Engineer: The binder covers a patch of helices, strands and loops on a bacterial HTH hxlR-type domain-containing protein.

The target is: MTEEVALQIKELILHVQDTLYVIGGKWRLPIIIAIKHGNHRFKDIKDFVPKITNRVLSAELKALEANKLITRKVHDTSPILVEYRITEYALSVKEVANAMGDWGRNHRKKLKDKGD

The starting three-helix minibinder is: MTEEESLARYREWYQDQPGGLEPEVARFSIAYLERKLREPLPPERRRDIRYRIEVLRELLEEAEAAQ

A model of the two together, with the target as the first chain:
Amino acid sequence: MTEEVALQIKELILHVQDTLYVIGGKWRLPIIIAIKHGNHRFKDIKDFVPKITNRVLSAELKALEANKLITRKVHDTSPILVEYRITEYALSVKEVANAMGDWGRNHRKKLKDKGD
Amino acid sequence: MTEEESLARYREWYQDQPGGLEPEVARFSIAYLERKLREPLPPERRRDIRYRIEVLRELLEEAEAAQ
């Protein structure tokens, strides 16, 4: 194994860790997906992401906003309406989410196919 | 909020979001919302979901007509 290949593996690990820091966990990608699919209000997002609590959703939305994956838009209506939107940067996460979804689907299928 | 205002808001949301409305995203969203309507829902939630479906279908039809 060359020194160049070893360095590439170390860099891959660091980049994967960076990715997980920003979009890892059980909730962040599902929340981004929910918003992309037209669920722009807190209640709509919560309904789209089963089992998430209000406290967790609130914390995750703040984290996603801090990482510039979403923005919060306040409409001057009566009552005031708060809406969430994905950012242009969040579009770059689409392929990662698709790959994770594909892998998860295949993994679940493999578990059900035990005893071939 | 009136029906017209609700429809206009959803139309703005879908058209103005980064990446726009992809047809596959729209089709999935319609299917999800139609399944949601089969659940017990407050009338206001049910009405809101129907507005979202109407807008999504309109936008898909417009994309097809622009061919």
């Amino acid at each position: 194994m060359t020194e160049e290949v070893a360095l590439q593996i170390k860099e891959l690990i660091l980049h994967v860790q960076d990715t997980l820091y920003v979009i890892g966990g059980k909730w962040r990608l599902p929340i981004i997906i929910a918003i992309k699919h037209g669920n722009h209000r807190f209640k709509d997002i919560k309904d789209f992401v089963p089992k998430i609590t209000n406290r967790v959703l609130s914390a995750e939305l703040k984290a996603l906003e801090a990482n510039k994956l979403i923005t919060r838009k306040v409409h001057d209506t009566s009552p005031i309406l708060v809406e969430y939107r994905i950012t242009e940067y969040a579009l770059s996460v689409k392929e990662v989410a698709n790959a994770m979804g594909d892998w998860g689907r295949n993994h679940r299928k493999k578990l059900k196919d035990k005893g071939d | 909020m009136t029906e017209e205002e609700s429809l206009a808001r959803y139309r703005e949301w879908y058209q103005d979001q980064p990446g726009g409305l992809e047809p596959e995203v729209a089709r999935f969203s319609i299917a999800y919302l139609e399944r949601k309507l089969r659940e017990p829902l407050p009338p206001e939630r049910r009405r809101d979901i129907r507005y979202r479906i109407e807008v999504l279908r309109e936008l898909l039809e417009e994309a097809e007509a622009a061919q």

How are changes judged?

Analyst: Every structure and binding effect here is computed, not measured. Each candidate carries changes to the binder and is compared with the parent sequence, the best design so far.

Engineer: What about D to E at position 16 with D to N at position 48?

Analyst: D16 grazes target R85, and D48 sits near the like-charged target D44. The pair is predicted to be strongly deleterious. No reliable pose emerges, which those contacts don't explain.

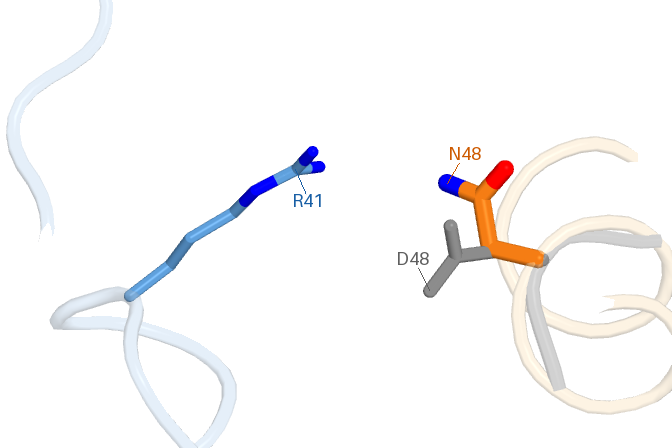
D to N at position 48 near target R41, with the old side chain gray, the new orange and the target's residues blue. The close-ups each come from a single predicted structure, whose polar contacts are dashed; the text goes by what most predictions agree on, which may be fewer bonds.

Engineer: And R to Y at position 9 with R to W at position 45?

Analyst: R9, in helix 1, contacts target H75, L81 and E83; R45, in helix 3, forms salt bridges with target D44 and D47. The calculation heavily disfavors this candidate. Its placement is uncertain, perhaps because aromatic rings cannot replace the charge pairing.

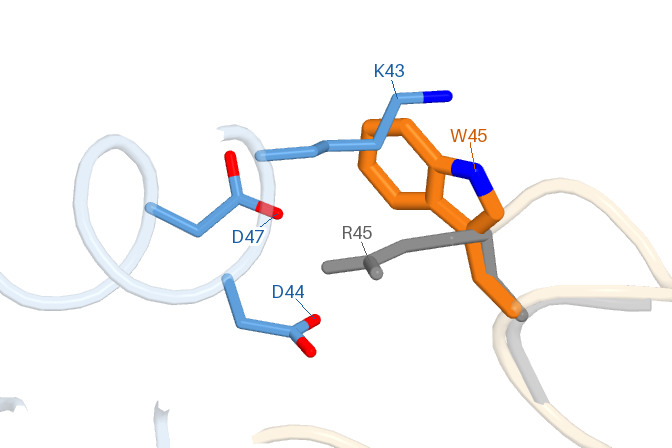
R to W at position 45, overlaid near target K43, D44 and D47.

Engineer: P to A at position 18, with D to N at position 48?

Analyst: The loop residue P18 rests against target I86, T87, E88 and L91, while D48 neighbors target D44. This is expected to reduce affinity sharply. No clear pose remains; alanine may cover that patch poorly, though either change could be responsible.

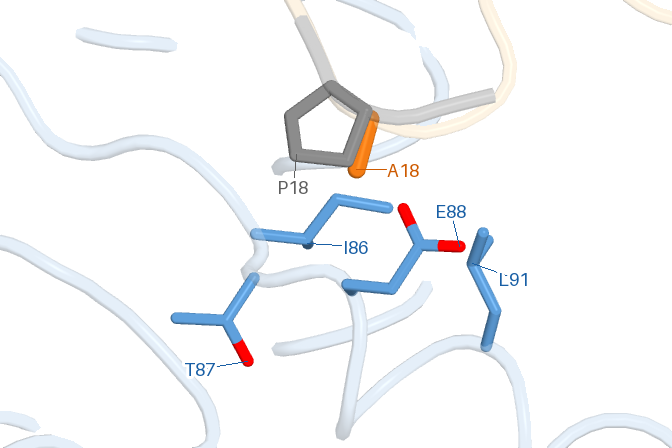
P to A at position 18, beside target I86, T87, E88 and L91.

Engineer: How does E to Q at position 12 fare with Q to L at position 17?

Analyst: E12 brushes target R85, and Q17 hydrogen-bonds to the backbone of target K36. The result is predicted to be neutral, so the parent sequence stays. Q12 has no steady partner, L17 meets target I86, and binder W13 gains a hydrogen bond to target Y84's backbone. These gains may offset the losses, including binder R9's salt bridge to target E83.

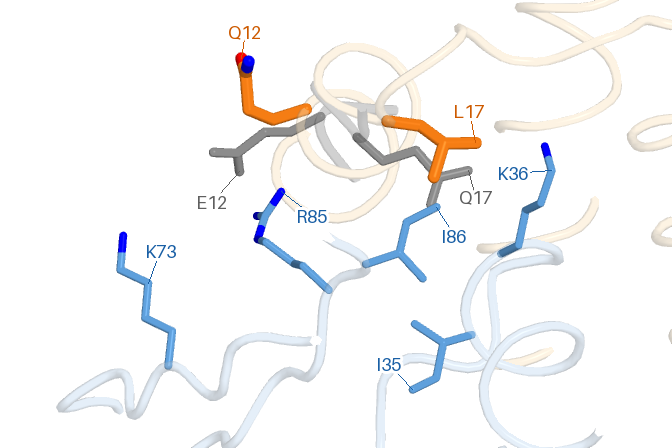
Q to L at position 17 and E to Q at position 12, with target K36, R85 and I86.

Engineer: Y to F at position 10, with P to A at position 18?

Analyst: Y10 lies against target H40, and P18 on the patch around target I86. This candidate is predicted to bind far more weakly. It has no dependable pose, and a second setback involving P18 suggests the proline matters.

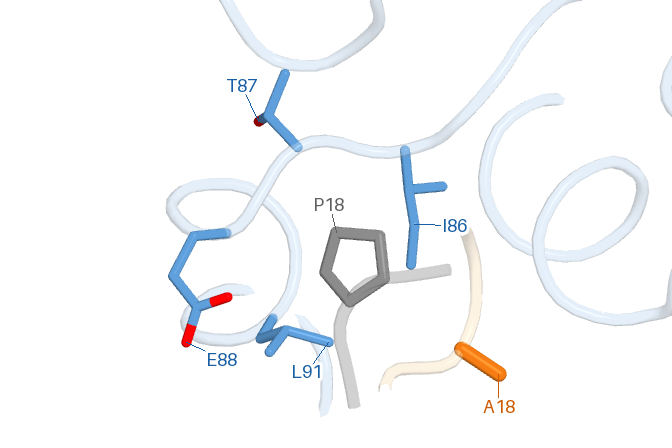
P to A at position 18, overlaid near target I86, T87, E88 and L91.

Engineer: What of P to E at position 18 and S to R at position 29?

Analyst: P18 covers that same patch, and S29, in helix 2, hydrogen-bonds to target H37. Together they are strongly disfavored by the calculation. The pose is unresolved; glutamate might repel target E88, or arginine might crowd H37.

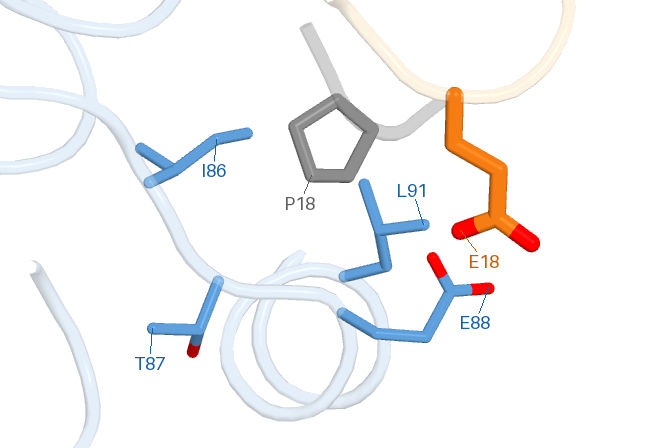
P to E at position 18, overlaid near target I86, T87, E88 and L91.

Engineer: W to L at position 13, with A to L at position 63?

Analyst: W13, in helix 1, touches target I35, G38, H40 and R85; A63 has no lasting target contact. The pair is predicted to be beneficial and enters the parent sequence. L13 sits against target H40, E83 and R85, binder Y10 leaves H40, and L63 remains without a partner. A smaller residue may fit position 13 better, though neither change is isolated.

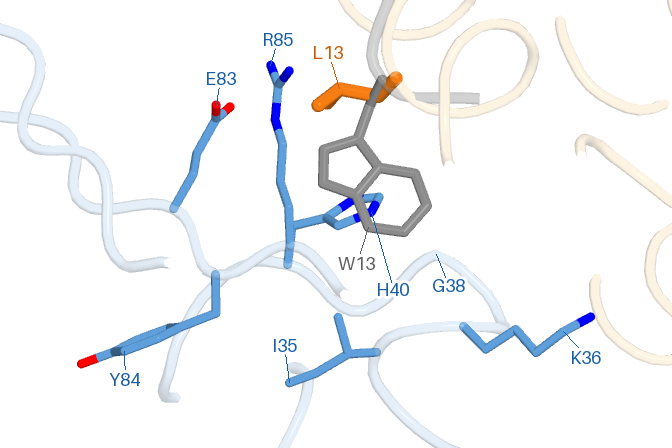
W to L at position 13, among target I35, G38, H40, E83 and R85.

Engineer: And E to Q at position 22 with F to V at position 28?

Analyst: E22, in the loop, pairs with target K94, and F28, in helix 2, leans on target H37 and F48. Affinity is expected to fall steeply. No convincing pose appears, possibly because valine lacks the ring's reach and glutamine the charge.

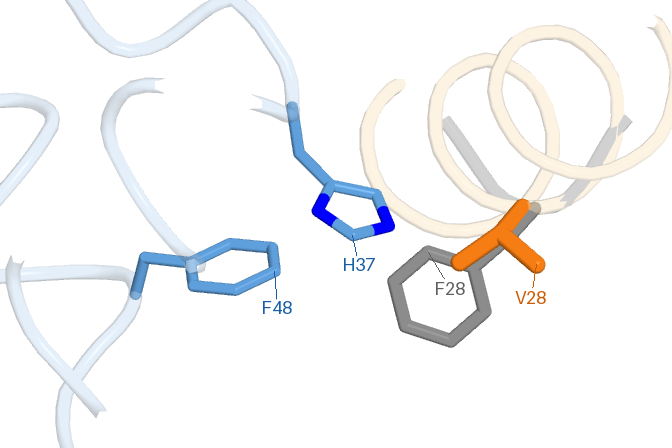
F to V at position 28, overlaid near target H37 and F48.

Engineer: V to Q at position 25, with F to H at position 28?

Analyst: Both old residues touch target H37, and F28 also meets target F48. Much weaker binding is predicted. The binder cannot be placed reliably, suggesting this patch prefers less polar partners.

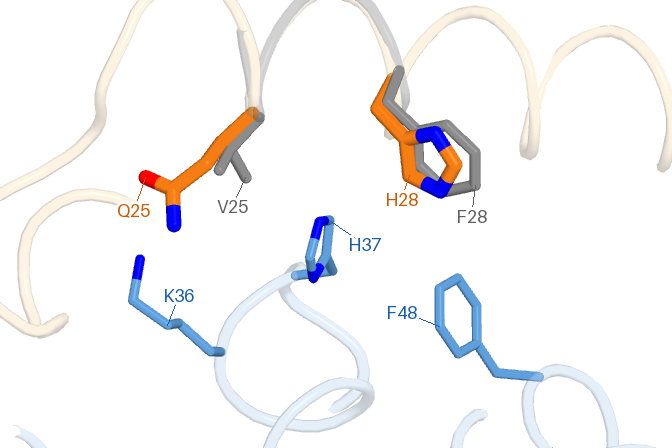
V to Q at position 25 and F to H at position 28, overlaid near target H37 and F48.

Engineer: How about E to Q at position 22 with R to Q at position 52?

Analyst: E22 pairs with target K94. R52, in helix 3, hydrogen-bonds to target N39 and the G38 backbone and pairs with target D44. This candidate is predicted to be deleterious. The pose changes, with Q22 at target F42 and N54, and Q52 skimming target S78, P79 and I80. The lost charges may have helped orient the binder.

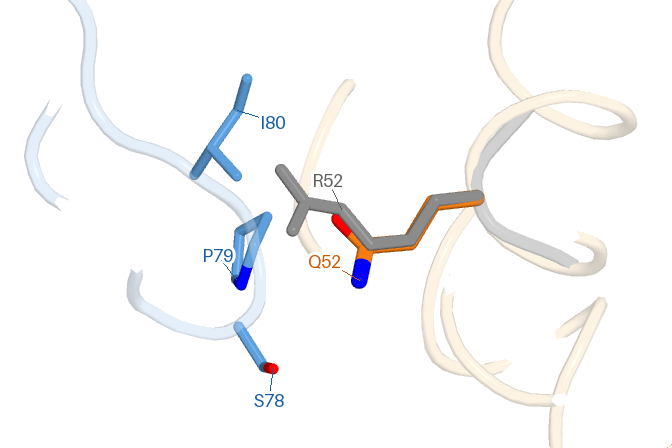
R to Q at position 52, in the new pose near target S78, P79 and I80.

Engineer: R to S at position 45, with R to M at position 52?

Analyst: Both arginines pair with target D44, and R45 also with target D47. The calculation strongly disfavors replacing them. No trustworthy pose results, plausibly because the acidic patch loses its positive partners.

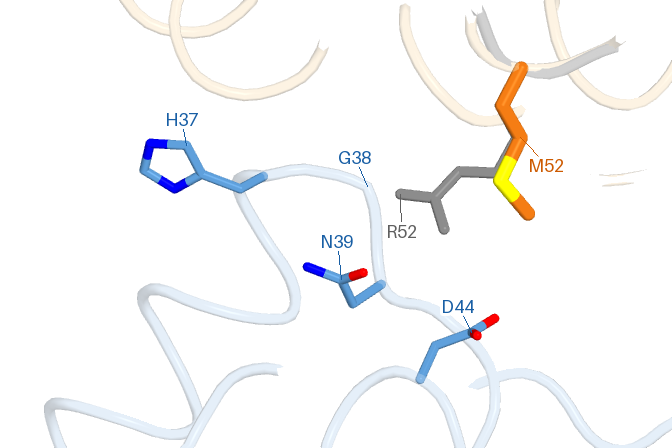
R to M at position 52, overlaid near target G38, N39 and D44.

Engineer: L to N at position 13, with R to Q at position 45?

Analyst: L13 contacts target H40, E83 and R85, and R45 the acidic patch. These changes are expected to reduce affinity greatly. Placement is uncertain; losing R45's salt bridges could explain that, so asparagine's own effect is unknown.

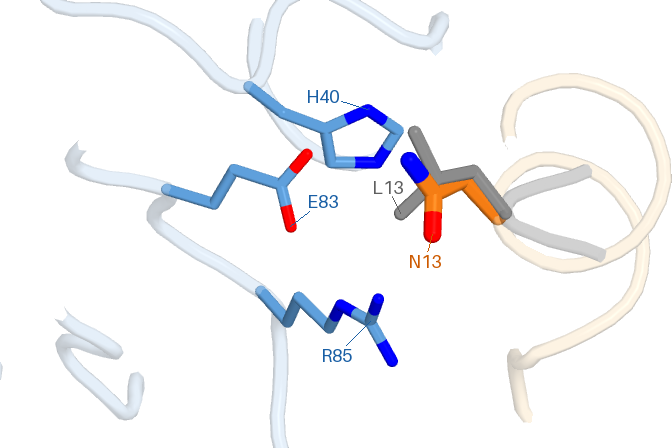
L to N at position 13, overlaid near target H40, E83 and R85.

Engineer: What about Y to K at position 14 with K to L at position 36?

Analyst: Y14 lies over target G38, and the binder's K36 forms a salt bridge with target D47. The candidate is predicted to bind much more weakly. It finds no settled pose, perhaps from losing both a charge pair and a flat ring against glycine.

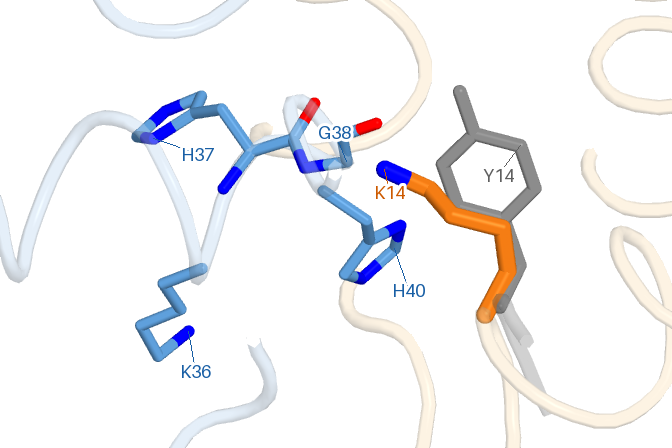
Y to K at position 14, overlaid near target H37, G38 and H40.

Engineer: L to G at position 13, with V to T at position 25?

Analyst: L13 rests on target H40, E83 and R85, and V25 on target H37. This pair is expected to enhance affinity greatly, and both changes are carried forward. G13 only grazes H40 and R85, while T25 stays on H37. Binder Y10 now reaches target R41, and binder Q17 gains contacts with target K36 and H40, although salt bridges to target E83 and K94 disappear. Glycine usually destabilizes helices, but less bulk may let its neighbors settle closer; threonine could contribute too.

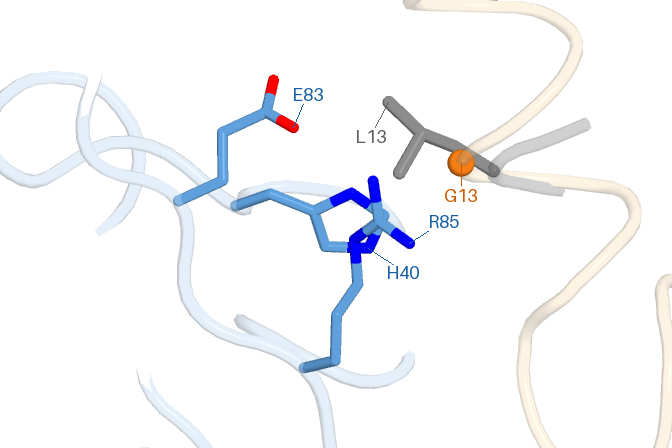
L to G at position 13, beside target H40, E83 and R85.

Engineer: And D to E at position 16 with P to A at position 18?

Analyst: D16 lightly touches target R85, and P18 covers target I86, T87, E88 and L91. The combination is predicted to be highly deleterious. E16 brushes target K73, A18 loses E88, and binder R9 slips off target E83. Such small shifts hardly explain the drop, so proline's stiffening of the loop may matter.

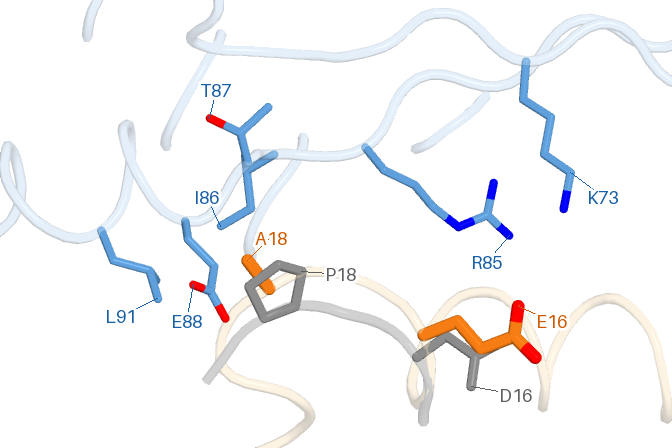
P to A at position 18 and D to E at position 16, with target K73, R85, I86 and E88.

Engineer: R to I at position 9, with Y to F at position 10?

Analyst: R9 hydrogen-bonds to target H75 and touches target E83; Y10 hydrogen-bonds to target R41. This candidate is predicted to bind more tightly and becomes the parent sequence. I9 nestles against target H75 and L81, and F10 stays against R41. Binder E12 and D48 gain salt bridges to target K73 and R41 respectively, and binder M1 a backbone hydrogen bond to target S78. Nonpolar packing may suit these strands, though the gain cannot be assigned to either change.

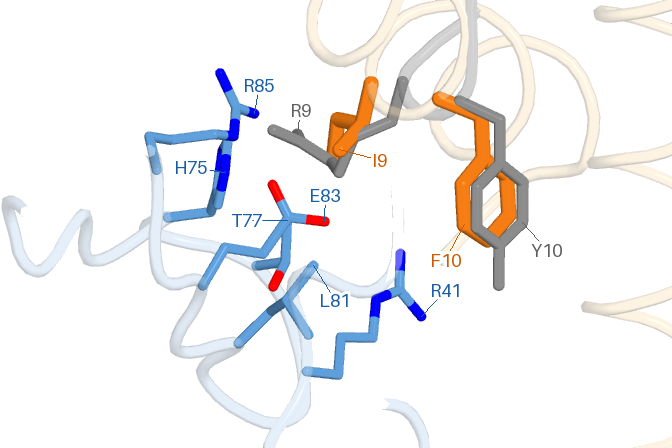
R to I at position 9 and Y to F at position 10, with target R41, H75 and L81.

Engineer: M to N at position 1, with R to F at position 45?

Analyst: M1 contacts target T77 and S78, while R45 lies along target K43 and pairs with target D44 and D47. The calculation disfavors this by a wide margin. No firm pose emerges, probably because phenylalanine cannot pair with the acids, though M1 may also count.

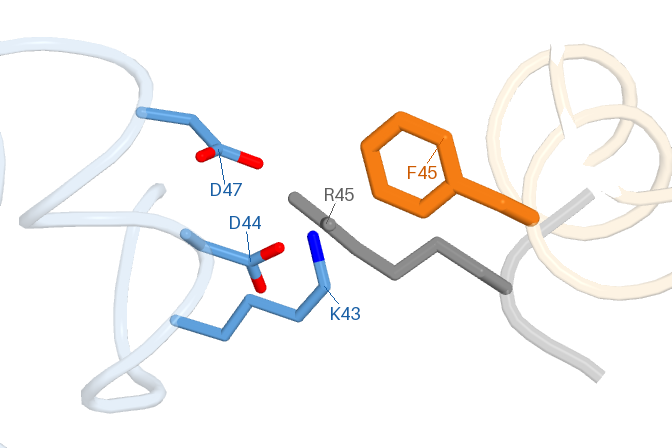
R to F at position 45, beside target K43, D44 and D47.

Engineer: Which design comes out best overall?

Analyst: The one carrying I9, F10, G13, T25 and L63, which has a confidently modelled interface and is predicted to bind far more tightly than the start: MTEEESLAIFREGYQDQPGGLEPETARFSIAYLERKLREPLPPERRRDIRYRIEVLRELLEELEAAQ

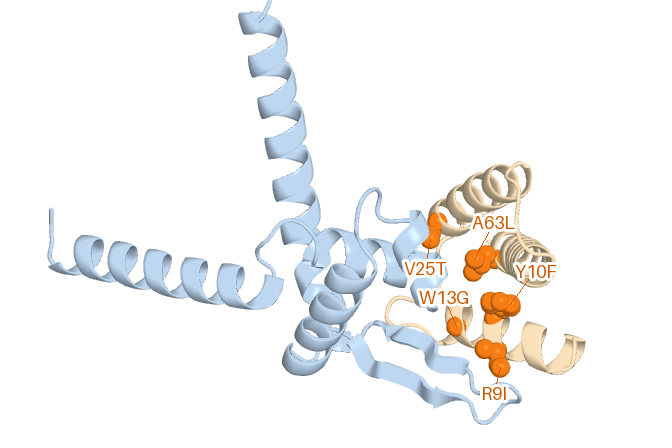
The final complex, target pale blue and binder pale orange, with side chains that differ from the start as orange spheres.

Engineer: So what does this target want from a binder?

Analyst: The predictions favor positive side chains at binder positions 36, 45 and 52, facing target D44 and D47, and proline at 18 on the patch around target I86 and L91. They favor keeping aromatic rings at 14, over target G38, and at 28, against target H37 and F48, with a compact residue such as threonine at 25. Along helix 1, they prefer nonpolar residues at 9 and 10 and little bulk at 13.

They argue against removing the helix 3 arginines, replacing the proline, or making position 28 smaller or more polar. Not every salt bridge needs keeping, since those to target E83 and K94 vanish in a strongly favored candidate. Because all changes come in pairs, each single-position preference remains an inference.